Biochemist: What surface does the binder cover on this EAL domain-containing protein from Maridesulfovibrio sp.?

The target sequence: MQVPSNFPAHCLKIDMSFIQNIEQEPNKRNLFKSIINLAHGLNMEAVAEGVETEEQLQIVIELGCDVVQGFYLGKPVVEQEAKKLMARAQNKLASK

The starting binder, 93 residues long: MAKKKDDDDDDDDDEDAFADIREAFRDILKLLQLLLELGPQDNDEMFQILRKMIRQAEREVRKMGLSEEVRRRARRAFRQLREVMRQVRDLLN

Structural biologist: The binder's first and third helices cover a largely hydrophobic patch including target Leu12, Phe18, Leu31, Ile35, Leu38 and Leu42. All structures and binding outcomes here are computed, not measured.

Biochemist: In the first round, does phenylalanine in place of binder Arg26 outperform the starting design, our reference?

Structural biologist: No, it is predicted to underperform. Arginine hydrogen-bonds to the backbone of target Ala9 and Cys11 and rests against Met44. The ring trades all that for contact with target Leu12, and may be too rigid for this polar edge.

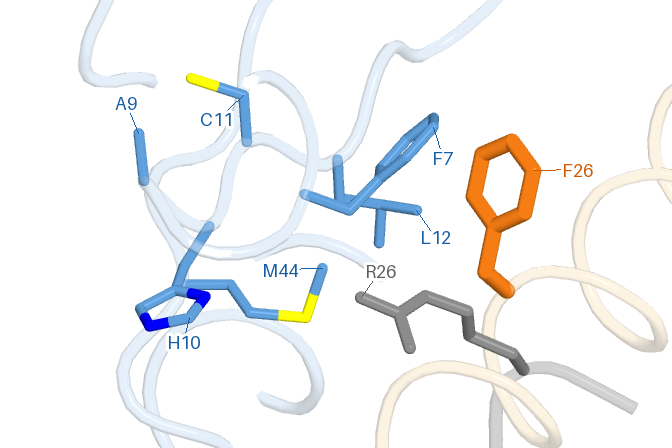
Phenylalanine in place of binder Arg26 near target Cys11, Leu12 and Met44, with the old side chain gray, the new orange and the target blue. Throughout, dashed lines are the polar contacts of just the one model drawn; some don't hold up in repeat predictions, and the text doesn't count them.

Biochemist: Should histidine in place of binder Gln80 bind worse than the reference?

Structural biologist: Yes, the prediction is worse. Histidine keeps glutamine's contact with target Leu38 and adds Asn37, so the contacts don't explain the loss.

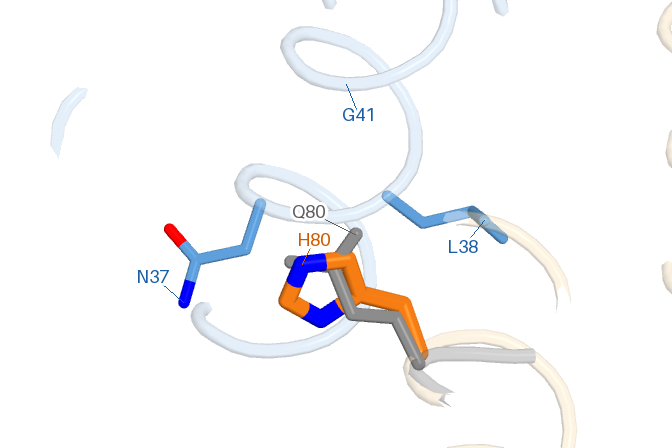
Histidine in place of binder Gln80, with target Asn37 and Leu38.

Biochemist: Is it true that isoleucine in place of binder Gln33 binds more poorly?

Structural biologist: Yes, far more poorly in the model. Glutamine hydrogen-bonds to the backbone of target Lys13 and lies against Phe18. Isoleucine makes no lasting contact; perhaps its branched shape fits badly here.

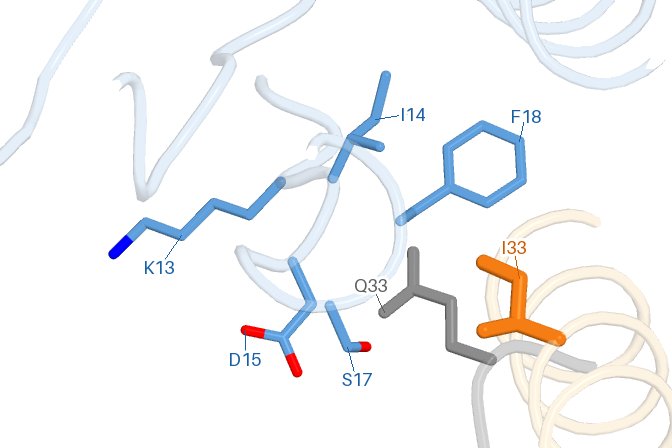
Isoleucine in place of binder Gln33, with target Lys13 and Phe18.

Biochemist: Does the binder do better with tryptophan in place of Arg22, isoleucine in place of Gln33 and histidine in place of Leu91?

Structural biologist: No, it is predicted to do far worse, and cannot be placed reliably. In the reference, Arg22 touches target His10, Leu42 and Met44 and hydrogen-bonds to Leu42's backbone, while Leu91 grazes Asn27, Lys28 and Leu31. The isoleucine is damaging alone, so the other mutations can't be judged.

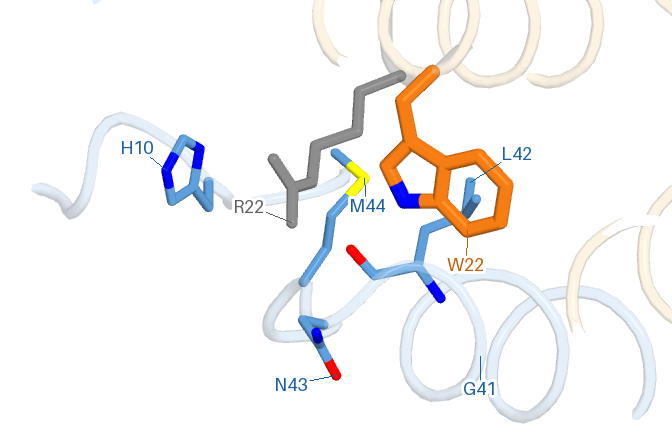
Tryptophan in place of binder Arg22, laid onto the earlier pose, near target His10, Leu42 and Met44.

Biochemist: Should we expect weaker binding from serine in place of binder Ile21, lysine in place of Gln33 and arginine in place of Leu81?

Structural biologist: Yes, far weaker is the prediction, with no dependable pose. Binder Ile21 only brushes target Leu42, but Leu81 sits against Leu38, where a charge could be costly. The Gln33 hydrogen bond is also at stake, so blame can't be assigned.

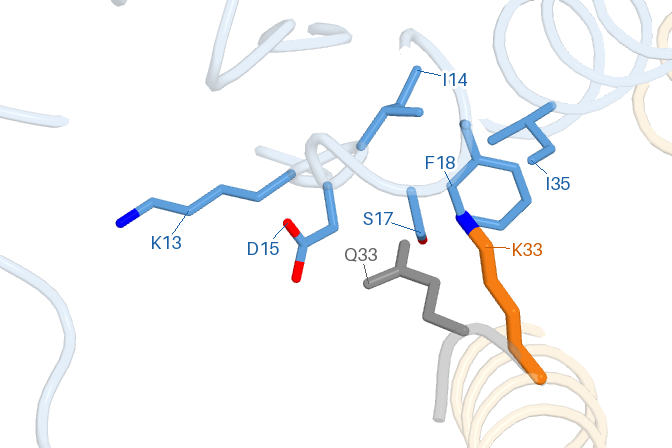
Lysine in place of binder Gln33, laid onto the earlier pose, near target Lys13, Asp15 and Phe18.

Biochemist: My colleague thinks alanine in place of binder Gln33 binds more poorly. Does it?

Structural biologist: No, it is predicted to bind more strongly, and becomes the reference. The hydrogen bond to target Lys13 goes, but alanine nestles against Asp15 and Phe18, and its backbone hydrogen-bonds to Ser17. Binder Leu36 now reaches target Ser17 too. A small side chain probably allows a closer approach than glutamine or isoleucine.

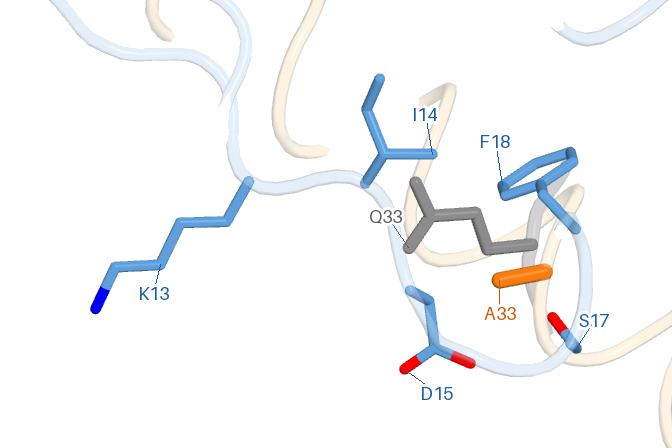
Alanine in place of binder Gln33, with target Asp15, Ser17 and Phe18.

Biochemist: Does leucine in place of binder Phe18, with glutamine in place of Arg73 and leucine in place of Gln80, outperform that reference?

Structural biologist: Yes, it is predicted to, and all three mutations carry forward. Arg73 only skims target Gly41 and Asn43, whereas glutamine hydrogen-bonds to Gly41's backbone. Leu80 keeps the contact with target Leu38, now a hydrophobic match, while binder Leu18 has less hold on target Leu42 than phenylalanine does. No single mutation can take the credit.

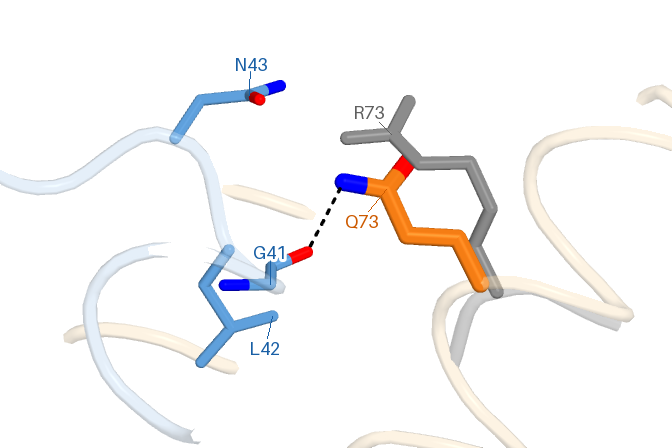
Glutamine in place of binder Arg73, with target Gly41 and Asn43.

Biochemist: Should arginine in place of binder Leu36, lysine in place of Leu81 and asparagine in place of Val88 weaken binding?

Structural biologist: Yes, greatly, by prediction, and the pose becomes uncertain. Leu36 covers target Ser17 and Phe18, Leu81 meets Leu38, and Val88 meets Leu31. Polar replacements presumably suit these mostly greasy partners poorly.

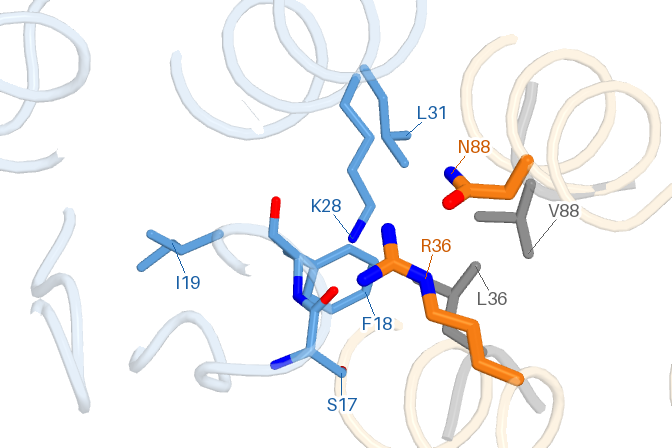
Arginine in place of binder Leu36 and asparagine in place of Val88, laid onto the earlier pose, near target Phe18 and Leu31.

Biochemist: Is isoleucine in place of binder Leu91 a poorer binder?

Structural biologist: No, predicted binding is comparable, so the reference stays. Both side chains lie against target Asn27 and Lys28, and isoleucine's added contact with Leu31 brings no clear benefit.

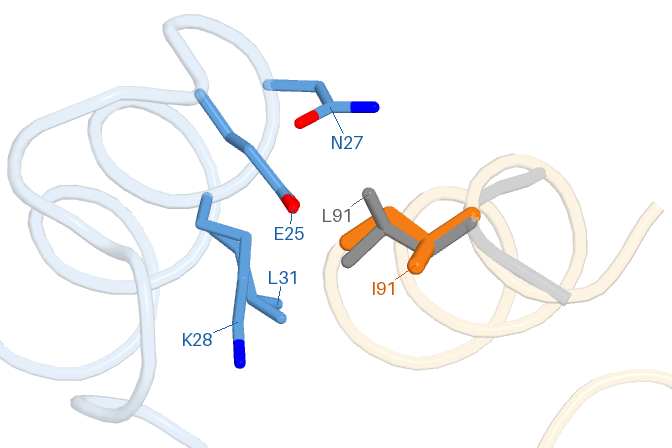
Isoleucine in place of binder Leu91, with target Asn27, Lys28 and Leu31.

Biochemist: Does lysine in place of binder Arg26 beat the reference?

Structural biologist: No, they are predicted to perform alike. Lysine loses the hydrogen bond to target Cys11 and only skims Cys11, Leu12 and Met44. That bond thus seems dispensable; compared with phenylalanine, flexibility or positive charge may be what counts.

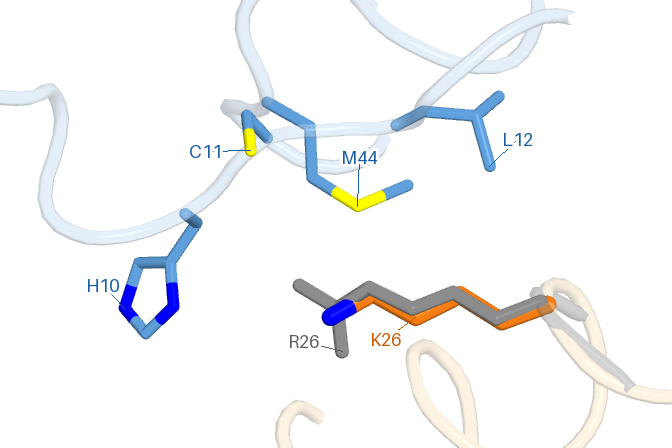
Lysine in place of binder Arg26, with target Cys11, Leu12 and Met44.

Biochemist: Should arginine in place of binder Glu37 bind worse?

Structural biologist: No, about the same is expected, and the mutation isn't kept. Glutamate just grazes target Ser17, whereas arginine forms a salt bridge with Asp15. However, binder Ala33 loses its hydrogen bond to target Ser17, which may cancel the gain.

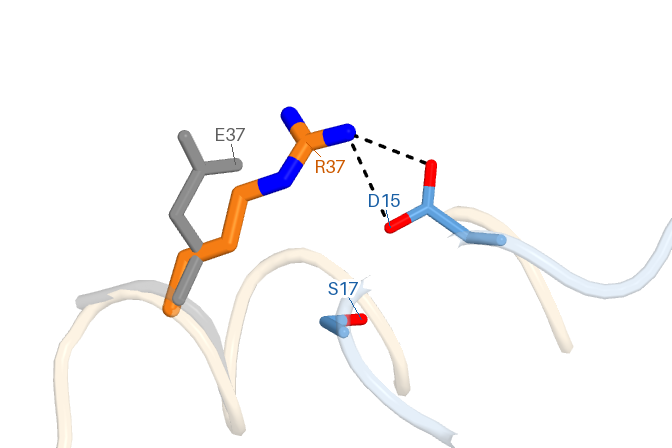
Arginine in place of binder Glu37, with target Asp15 and Ser17.

Biochemist: Is my colleague right to expect poorer binding with alanine in place of binder Phe25, alanine in place of Leu32 and arginine in place of Glu60?

Structural biologist: No, the model finds it comparable, leaving the reference unchanged. Phe25's packing against target Leu38 and Leu42 dwindles to light contact, while Ala32 settles against target Phe18, which leucine only brushes. Position 60, on the second helix, has no lasting contact either way. The changes may offset each other.

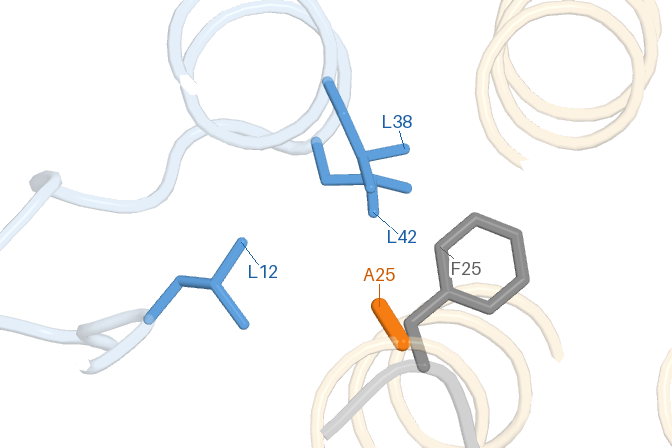
Alanine in place of binder Phe25, with target Leu12, Leu38 and Leu42.

Biochemist: Does binding improve with tyrosine in place of binder Phe25, asparagine in place of Leu29 and phenylalanine in place of Val84?

Structural biologist: No, it is predicted to be far worse, with no trustworthy pose. In the reference, Leu29 meets target Leu12 and Ile35, and Val84 fits against Leu31, Ser34 and Ile35. Added polarity at 25 and 29, or bulk at 84, could disrupt this hydrophobic center.

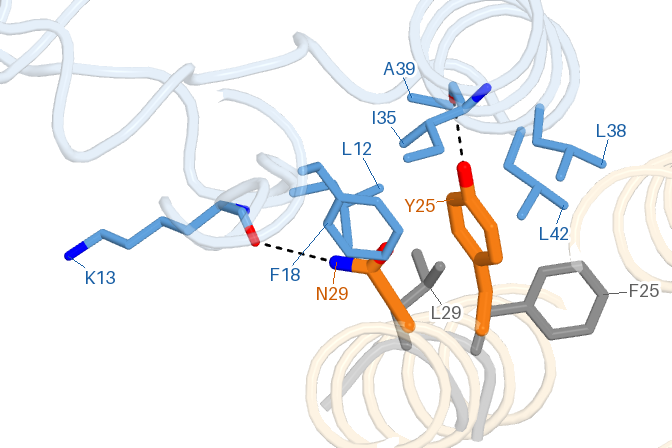
Tyrosine in place of binder Phe25 and asparagine in place of Leu29, near target Leu12, Ile35 and Leu38.

Biochemist: Should isoleucine in place of binder Arg22, threonine in place of Ala33 and tyrosine in place of Val84 bind worse?

Structural biologist: Yes, far worse by prediction, and its placement is unclear. Isoleucine can't supply arginine's hydrogen bond to target Leu42, threonine puts a branch beside target Phe18, and tyrosine may crowd valine's site. Any of them could be responsible.

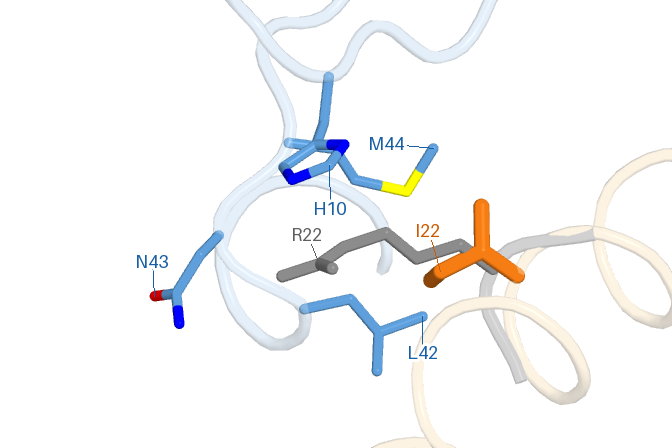
Isoleucine in place of binder Arg22, laid onto the earlier pose, near target His10, Leu42 and Met44.

Biochemist: Is it true that glycine in place of binder Arg22, valine in place of Leu29 and arginine in place of Val84 bind more poorly?

Structural biologist: Yes, the computed result is far poorer, without a convincing pose. Glycine removes a well-connected side chain and tends to loosen helices, valine has less reach toward target Leu12, and arginine brings charge toward target Leu31 and Ile35. Their effects can't be separated.

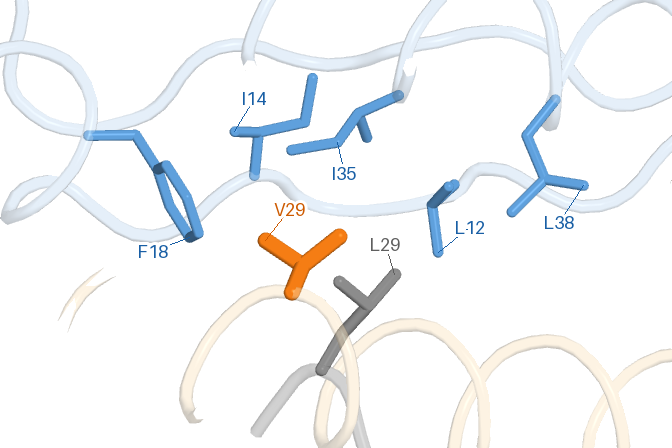
Valine in place of binder Leu29, with target Leu12 and Ile35.

Biochemist: Does histidine in place of binder Arg26, with tryptophan in place of Leu80 and serine in place of Gln87, outperform the reference?

Structural biologist: No, it is predicted to fall far short. Histidine, like phenylalanine, swaps target Cys11 and Met44 for Leu12. Tryptophan spreads from target Leu38 onto Ser34 and Asn37. Serine still touches target Leu31 but loses glutamine's hydrogen bonds to its backbone and to Ser34. Those losses may outweigh the broader packing.

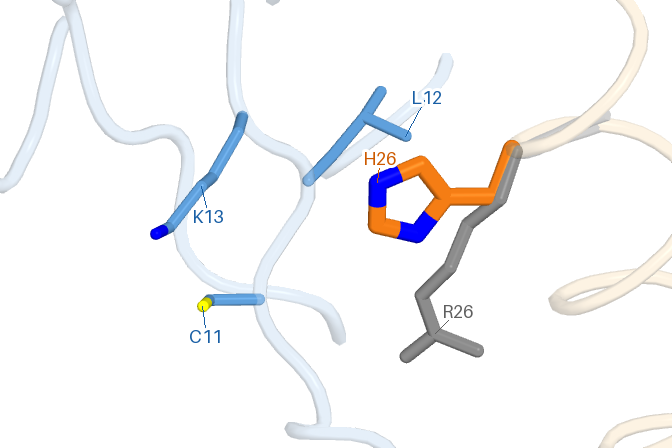
Histidine in place of binder Arg26, with the old binder laid onto the new pose, near target Cys11 and Leu12.

Biochemist: Which design is best overall, and what does this target want?

Structural biologist: The one with binder Leu18, Ala33, Gln73 and Leu80, whose confidently modelled interface is predicted to be far better than the starting one.

Its sequence: MAKKKDDDDDDDDDEDALADIREAFRDILKLLALLLELGPQDNDEMFQILRKMIRQAEREVRKMGLSEEVRRQARRAFRLLREVMRQVRDLLN

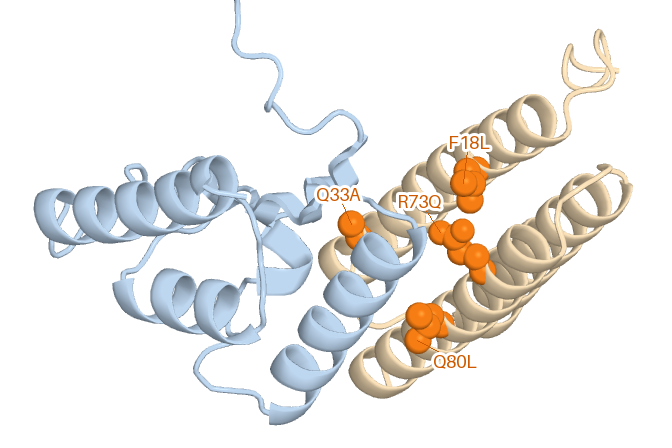
The final complex, with the target pale blue, the binder pale orange and the side chains that differ from the start as orange spheres.

Structural biologist: The predictions favor moderately sized hydrophobic side chains at binder positions 29, 36, 80, 81, 84 and 88, covering target Leu12, Phe18, Leu31, Ile35 and Leu38. Around them, binder Arg22, Gln73 and Gln87 hydrogen-bond to the target's backbone. Support for these positions comes mostly from combined mutations.

Single mutations speak more clearly: the predictions favor tiny alanine at binder position 33, accept arginine or lysine at 26, and allow leucine or isoleucine at 91. They argue against isoleucine at 33, rings at 26 and histidine at 80, and, less certainly, against charge or extra bulk in the hydrophobic center.